# Side-chain changes in a minibinder against HPr

The target is the bacterial phosphocarrier protein HPr.

Target sequence: MLEQTVTIVNKVGLHARPAALLVKTASGFPGEVLLVKDDKTYNAKSILAIMSAGIKQNDSIVVRINGEGEVQAMESVIALIKSGFGEN

Starting binder sequence: SEEIERKISTIDKLATELVSLLEAGQYVKKYIGDKELAERLQKKMDELDEAIDDLVKQVIELKAALQ

This is the structural model for those sequences.
């Protein structure tokens, strides 16, 4: 199991388009991918769960990944988040 | 109920698929030489983007109301 804190950088935060990109990346990994905010966990494979979290620009969240291949999965998820999901 | 949860899961997947159609539109737009046509496509894609956001928000509110 890996955990890593990351800050959301894109202006609108995790609205539908970036949430779906995160779902696509997380779903390529068969193990568990969660976002943690305010002691609540959200399934990163569900666009409804991600958008329910109300994650905005400059929020810090924890990405929690568990399973075989979790190092590569964490690298992919963190890179996507740090890129700002291709948005300004 | 289990049936409602299955329908919500199906909607979750469909919304994700709609976003991938929107991404395909952005890709195709790069190869449109006609500037007016590209602008019309972008306007439709912006409208779709807003509609997907609204759809997902409505489903989230509906899910909360059913609890």
């Amino acid at each position: 199991m890996l955990e890593q804190t990351v800050t959301i950088v894109n202006k609108v935060g995790l609205h539908a388009r970036p949430a779906a990109l995160l779902v696509k990346t997380a779903s390529g990994f068969p193990g568990e991918v969660l976002l943690v905010k305010d002691d609540k966990t959200y399934n990163a494979k569900s666009i409804l769960a991600i958008m329910s979290a109300g994650i905005k620009q400059n929020d810090s969240i924890v990405v929690r990944i568990n399973g075989e291949g979790e190092v590569q999965a964490m690298e992919s998820v963190i890179a996507l988040i740090k890129s700002g999901f291709g948005e300004n | 109920s289990e049936e409602i949860e299955r329908k919500i899961s199906t909607i979750d997947k469909l919304a994700t698929e709609l976003v991938s159609l929107l991404e395909a539109g952005q890709y195709v737009k790069k190869y449109i030489g006609d500037k007016e046509l590209a602008e019309r496509l972008q306007k439709k894609m912006d409208e779709l983007d807003e509609a997907i956001d609204d759809l997902v928000k409505q489903v989230i509110e509906l899910k909360a109301a059913l609890q």

None of these binders has been made or assayed; all structures and binding effects are predictions.

## 1. D12T and V19S

In the starting binder, Asp12 on helix 1 hydrogen-bonds to target Ser46 and the backbone of Ile47 and Leu48, while Val19 rests against target Arg17 and Ala20. With D12T and V19S, the modelled complex seems about as tightly bound, and the starting sequence remains the working design.

Thr12 makes no lasting contact, and Ser19 only grazes target Ala20. The binder shifts, losing among other contacts its Glu23 salt bridge to target Arg17. New packing may compensate: binder Ile8 meets target Leu48, and binder Leu18 meets target Ala16 and Arg17.

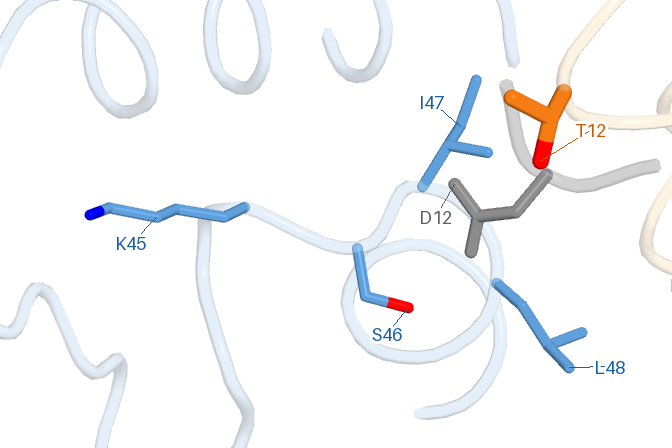
D12T is shown with the old side chain in gray, the new one in orange, and target Lys45, Ser46, Ile47 and Leu48 in blue. Dashes in these pictures mark polar contacts in a single prediction; the text counts only contacts that most of the models share.

## 2. D12W and I52V

This mutant replaces binder Asp12, the partner of target Ser46, with tryptophan and shortens Ile52, a helix 2 residue that only brushes target Ala16. Our model estimates that D12W with I52V greatly diminishes binding, and neither change is kept.

The binder cannot be placed reliably, so its contacts are unknown. A bulky indole plausibly fits poorly where a small carboxylate accepts backbone hydrogen bonds.

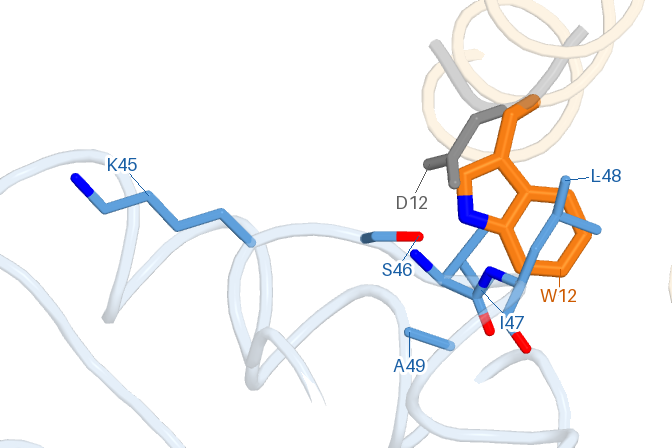
D12W is overlaid on the working design's pose, beside target Lys45 through Ala49.

## 3. T16I and D53I

Binder Thr16 lies against target Val23, and binder Asp53 hydrogen-bonds to the backbone of target Ala16. Changing both to isoleucine is predicted to be strongly detrimental to binding, so the working design stands.

Ile16 touches target Val23 and Ile47, Ile53 touches target Ala16, and binder Glu23 moves its salt bridge from target Arg17 to Lys24. The added nonpolar contact may not repay the loss of the Asp53 hydrogen bond, which an isoleucine side chain cannot form.

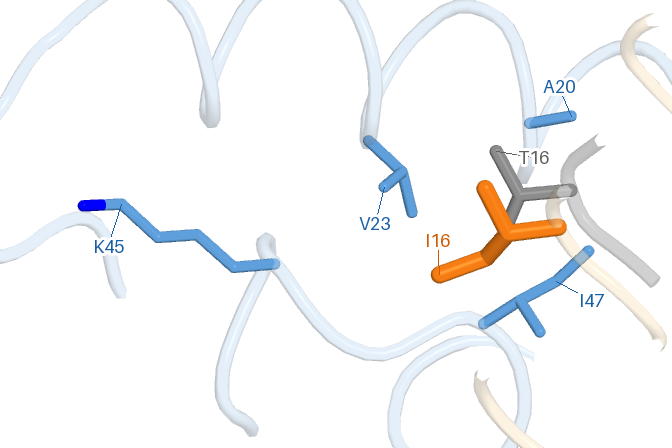
T16I is shown with target Ala20, Val23, Lys45 and Ile47.

## 4. A15V and V56L

These changes enlarge binder Ala15, which lightly touches target Ile47, and binder Val56, which sits against target Met51. In short, A15V with V56L is predicted to bind worse, and it is set aside.

Val15 still scarcely reaches target Ile47, whereas Leu56 contacts target Ala16, Ile47, Leu48 and Met51. Broader contact need not mean a better fit, and the larger side chains may crowd the interface.

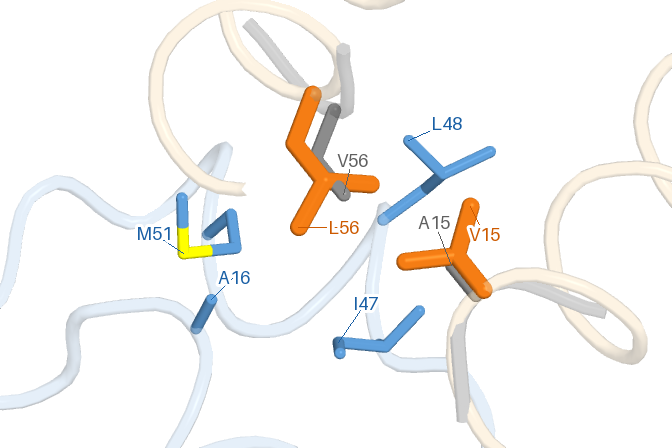
V56L and A15V are shown with target Ala16, Ile47, Leu48 and Met51.

## 5. T16V and K57Y

T16V exchanges a hydroxyl for a methyl beside target Val23, and K57Y puts a ring where the binder's lysine leans on target Met51. This mutant is predicted to be a better binder than the working design and takes its place.

Val16 contacts target Val23, Lys24 and Ile47, and Tyr57 contacts target His15 and Met51. Binder Ser20 and Asp53 gain hydrogen bonds to target Lys24 and His15, respectively. Valine probably suits the largely nonpolar patch without adding bulk, though its effect cannot be separated from the tyrosine's.

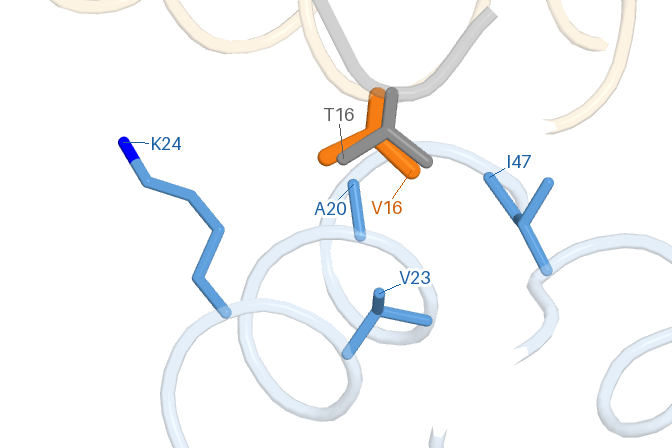
T16V is shown with target Ala20, Val23, Lys24 and Ile47.

## 6. A15W, V19E and D53L

Binder Ala15 now sits against target Ile47, Val19 against target Arg17 and Ala20, and Asp53 hydrogen-bonds to target His15 and the Ala16 backbone. With the working design as the baseline, A15W, V19E and D53L sharply lower predicted affinity and are dropped.

No dependable binding mode emerges. Bulk at position 15, a partly buried charge at 19 and lost hydrogen bonds at 53 are all possible causes.

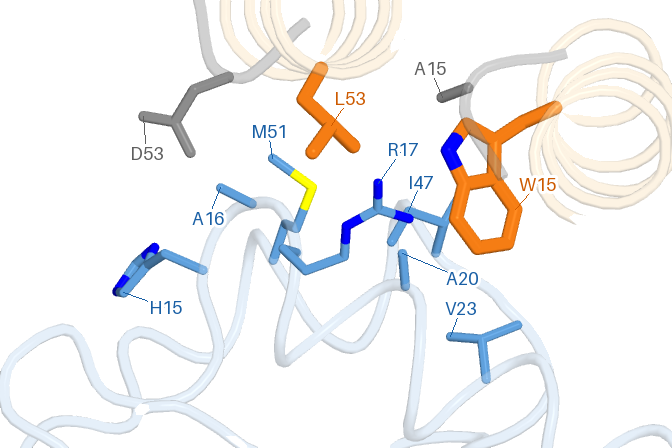
D53L and A15W are shown with target residues including His15, Ala16, Ile47 and Met51.

## 7. D49W, V56Y and I60V

On binder helix 2, Asp49 skims target Arg17, Val56 contacts target Leu48 and Met51, and Ile60 contacts target Met51 and Ser52. With D49W, V56Y and I60V, the modelled complex seems far more loosely bound, and the working design is unchanged.

Trp49 lies against target Arg17, Tyr56 against target Ile47 and Met51, and Val60 against target Leu48. Although helix 1 gains some contacts, its Asp12 loses packing with target Ser46 and Leu48 and its bond to the Leu48 backbone. The large rings may push the binder out of register.

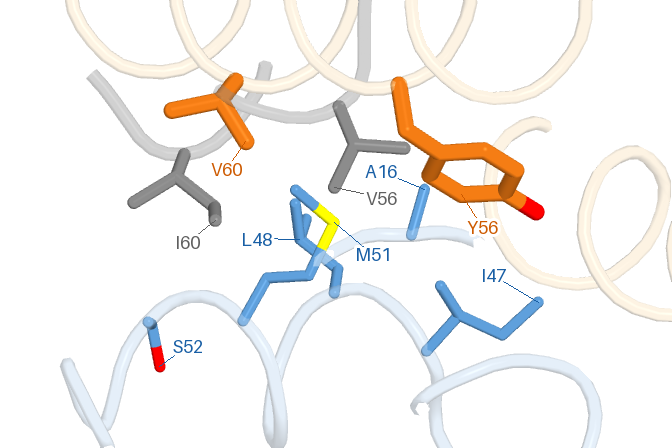
V56Y and I60V are shown with target Ala16, Ile47, Leu48, Met51 and Ser52.

## 8. D12E and D53L

D12E lengthens the binder carboxylate that engages target Ser46 through Leu48, and D53L removes the one that engages target His15 and Ala16. Our model estimates that the pair greatly diminishes binding, and it is not retained.

The mutant's position on HPr is uncertain. Disturbing the polar contacts of both helices at once may leave too little to orient it.

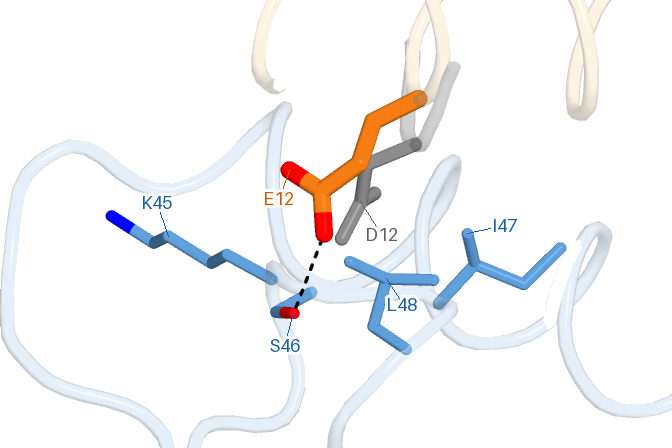
D12E is shown with target Lys45, Ser46, Ile47 and Leu48.

## 9. Y57S and I60V

Binder Tyr57 covers target His15 and Met51, and binder Ile60 covers target Met51 and Ser52. Trimming them through Y57S and I60V is expected to be detrimental to binding, so the working design stays.

Ser57 hardly reaches target Met51, Val60 contacts target Leu48 and Ser52, and binder Asp53 stops packing against target His15. Thinner coverage of target Met51 from both positions together is a plausible cause.

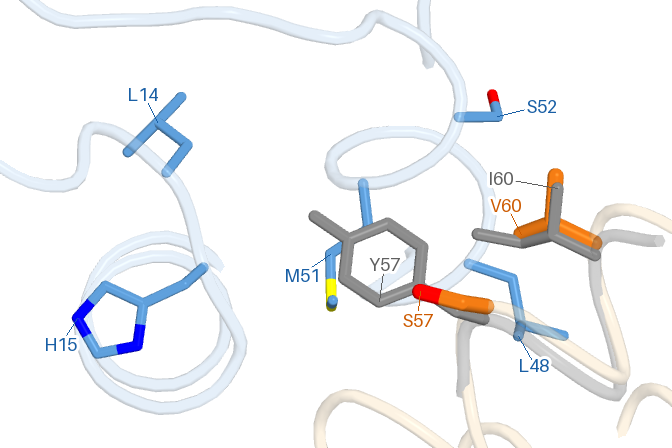
I60V and Y57S are shown with target Leu14, His15, Leu48, Met51 and Ser52.

## 10. V16W, V19G and Y57H

Binder Val16 touches target Val23, Lys24 and Ile47; Val19 touches target Arg17 and Ala20; and Tyr57 touches target His15 and Met51. In brief, the prediction for V16W, V19G and Y57H is much worse binding, and none is carried forward.

Trp16 contacts target Ala20, Val23 and Ile47, but Gly19 and His57 make only faint contact. Despite gains elsewhere, hydrogen bonds disappear from binder Asp12 to target Leu48 and from binder Ser20 to target Lys24. Tryptophan may displace helix 1, and glycine may destabilize it.

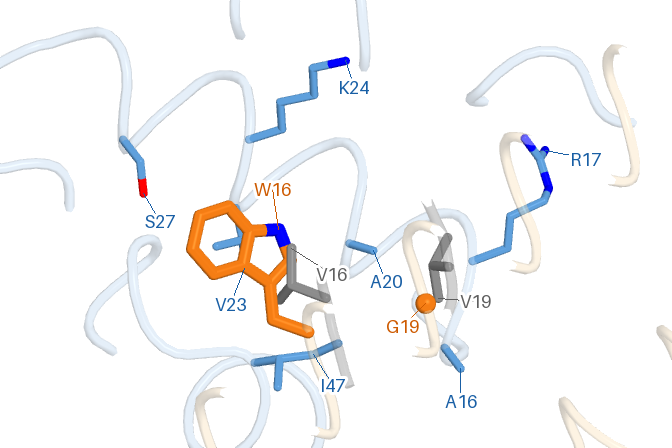
V16W and V19G are shown with target residues including Arg17, Ala20, Val23 and Ile47.

## 11. D53L, V56L and Y57T

Binder Asp53 hydrogen-bonds to target His15 and Ala16, Val56 meets target Leu48 and Met51, and Tyr57 meets target His15 and Met51. Against the working design, D53L, V56L and Y57T lower predicted affinity, and the mutant is discarded.

Leu53 rests on target His15 without hydrogen bonding, Leu56 keeps the valine's partners, and Thr57 has no persistent contact. Binder Ala15 also leaves target Ile47. Lost polar bonds and extra bulk at position 56 could both contribute.

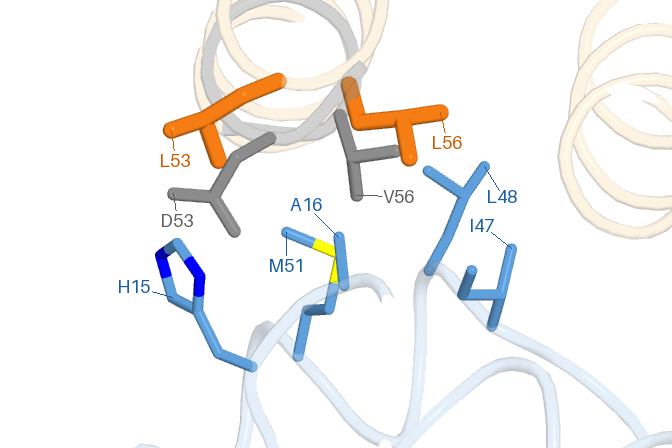
D53L and V56L are shown with target His15, Ala16, Ile47, Leu48 and Met51.

## 12. D49H and Y57T

Binder Asp49 makes only glancing contact with target Arg17, while Tyr57 lies across target His15 and Met51. With D49H and Y57T, the modelled complex seems more tightly bound, and this mutant becomes the working design.

His49 packs against target Arg17, whereas Thr57 just grazes target Met51. Binder Glu23 gains target Leu21, binder Ile60 replaces Val56 against target Leu48, and binder Ser20 loses its bond to target Lys24. An imidazole lying along the arginine may outweigh the lost tyrosine contacts. Y57T also appears in mutant 11, which suggests that the leucines are the liability there.

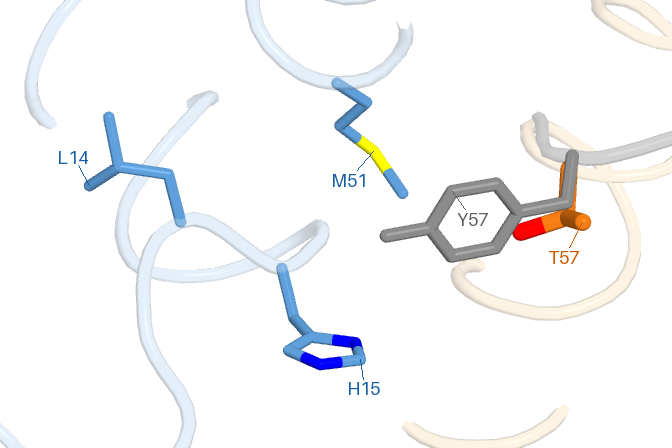
Y57T is shown with target Leu14, His15 and Met51.

## 13. D12N and I52M

D12N neutralizes the binder aspartate that bonds to target Ser46, Ile47 and Leu48, and I52M alters a residue in marginal contact with target Ala16. Our model estimates that these changes severely diminish binding, and both are dropped.

No trustworthy arrangement of the complex results. Asparagine is close to aspartate in size, so the loss may reflect how well a negative charge suits backbone NH groups at the start of a target helix. An effect of Met52 cannot be excluded.

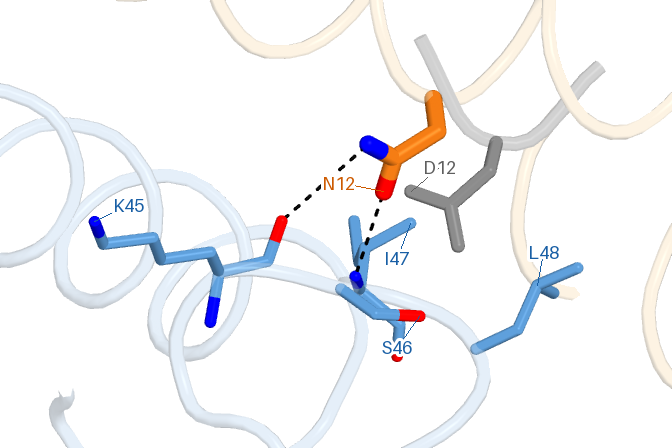
D12N is shown with target Lys45, Ser46, Ile47 and Leu48.

## 14. L48M, T57Y and V59T

The binder's own Leu48 has no stable contact with HPr, its Thr57 brushes target Met51, and its Val59 touches target Leu48. The mutant carrying L48M, T57Y and V59T is predicted to be a better binder than the working design and replaces it.

Binder Met48 still makes no regular contact, Tyr57 packs against target Met51, and Thr59 keeps target Leu48, which binder Val56 also regains. Fuller coverage of this nonpolar patch is a likely explanation, but no single change can take the credit.

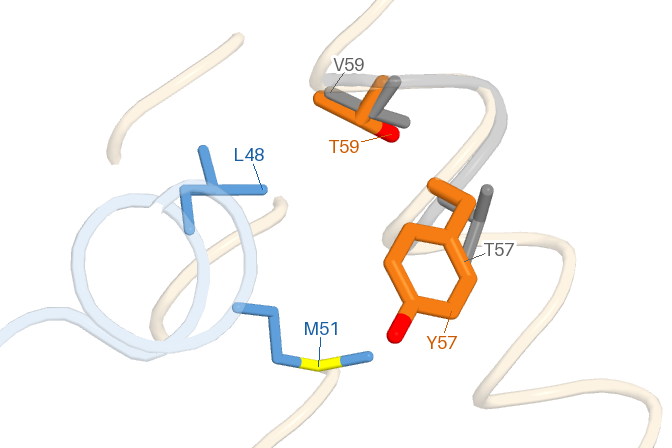
V59T and T57Y are shown with target Leu48 and Met51.

## 15. D12E and E23D

Binder Asp12 bonds to target Ser46, Ile47 and Leu48, while binder Glu23 forms a salt bridge with target Arg17 and touches target Leu21. Relative to the working design, D12E with E23D greatly lowers predicted affinity and is not adopted.

Glu12 keeps hydrogen bonds to target Ser46 and Ile47 but loses the one to Leu48. Asp23 retains the salt bridge without reaching target Leu21, and binder Ala15 leaves target Ile47. Since the charges are preserved, side-chain length probably matters at one or both positions.

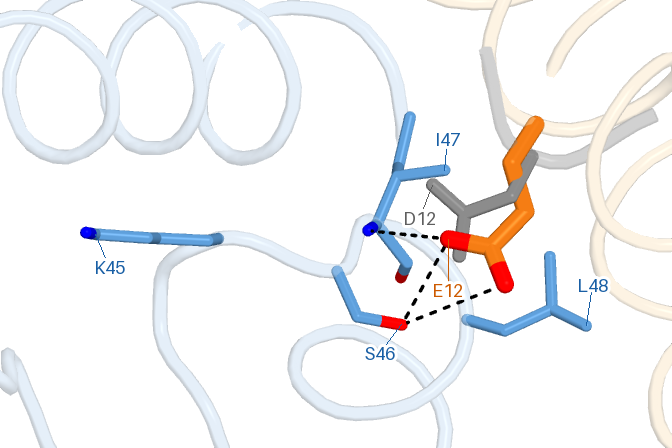
D12E is shown beside target Lys45 through Leu48.

## 16. D12S and E23W

D12S shortens the binder side chain facing target Ser46 through Leu48, and E23W replaces the binder's salt-bridge partner for target Arg17. With these changes, the modelled complex seems far more loosely bound, and the working design is retained.

The binder has no well-defined placement, so contacts cannot explain the result. Serine may reproduce the aspartate's bonding poorly, and tryptophan cannot form a salt bridge.

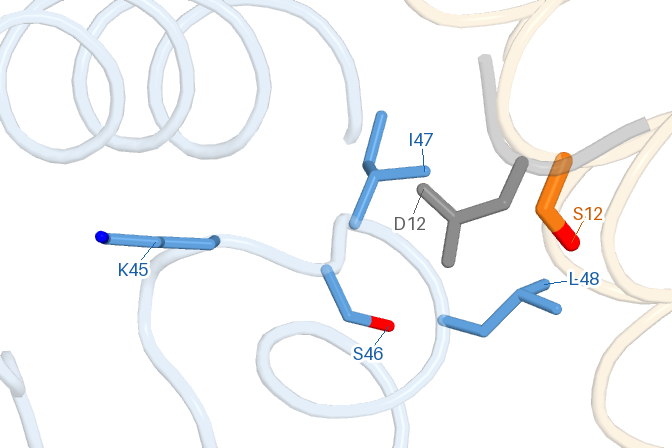
D12S is overlaid on the working design's pose, beside target Lys45 through Leu48.

## 17. V16T and V56Y

Binder Val16 now contacts target Ala20, Val23, Lys24 and Ile47, and binder Val56 contacts target Leu48 and Met51. V16T with V56Y is predicted to be strongly detrimental to binding and is not kept.

Thr16 retains only target Ile47, while Tyr56 spreads over target Ala16, Ile47, Leu48 and Met51. Binder Asp12 loses its hydrogen bonds to the target backbone. As in mutant 7, tyrosine at position 56 may wedge the surfaces apart.

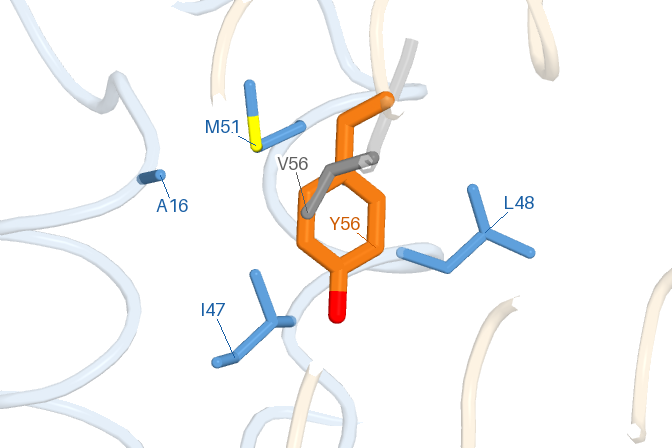
V56Y is shown with target Ala16, Ile47, Leu48 and Met51.

## Final design

The best design overall is mutant 14, which is predicted to bind far better than the start and has a confidently modelled interface. It carries T16V, L48M, D49H, K57Y and V59T.

Final binder sequence: SEEIERKISTIDKLAVELVSLLEAGQYVKKYIGDKELAERLQKKMDEMHEAIDDLVYQTIELKAALQ

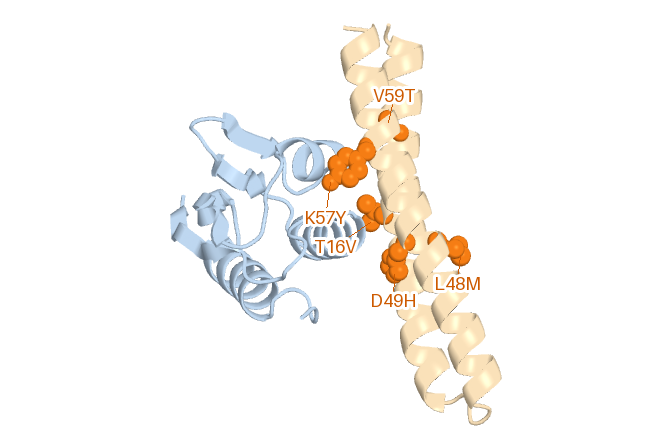
The final complex is shown with the target in pale blue, the binder in pale orange, and side chains that differ from the start as orange spheres.

## What HPr wants from a binder

Every mutant combines changes, so preferences at individual positions are inferred. The predictions favor an aspartate on each binder helix: Asp12 for target Ser46 and the backbone of Ile47 and Leu48, and Asp53 for the backbone of target Ala16. All mutants with a nonpolar residue at 53 fare worse. Those replacing Asp12 fare far worse, except D12T with V19S, which holds level in a shifted pose.

The predictions also favor compact nonpolar residues at the center. Binder Ala15, Val16 and Val19 cover the surface around target Ala20, Val23 and Ile47, while binder Val56 and Ile60 cover target Leu48 and Met51. Binder Tyr57 adds contact with target Met51 but is not indispensable, and position 59 accommodates valine or threonine. Target Arg17 is well served by a salt bridge from binder Glu23 and packing from binder His49.

The models disfavor enlarging binder positions 15, 16 or 56, trading the aspartates' hydrogen bonds for nonpolar contact, and treating aspartate and glutamate as interchangeable. Added packing appears most useful when it leaves the hydrogen bonds to the target backbone intact.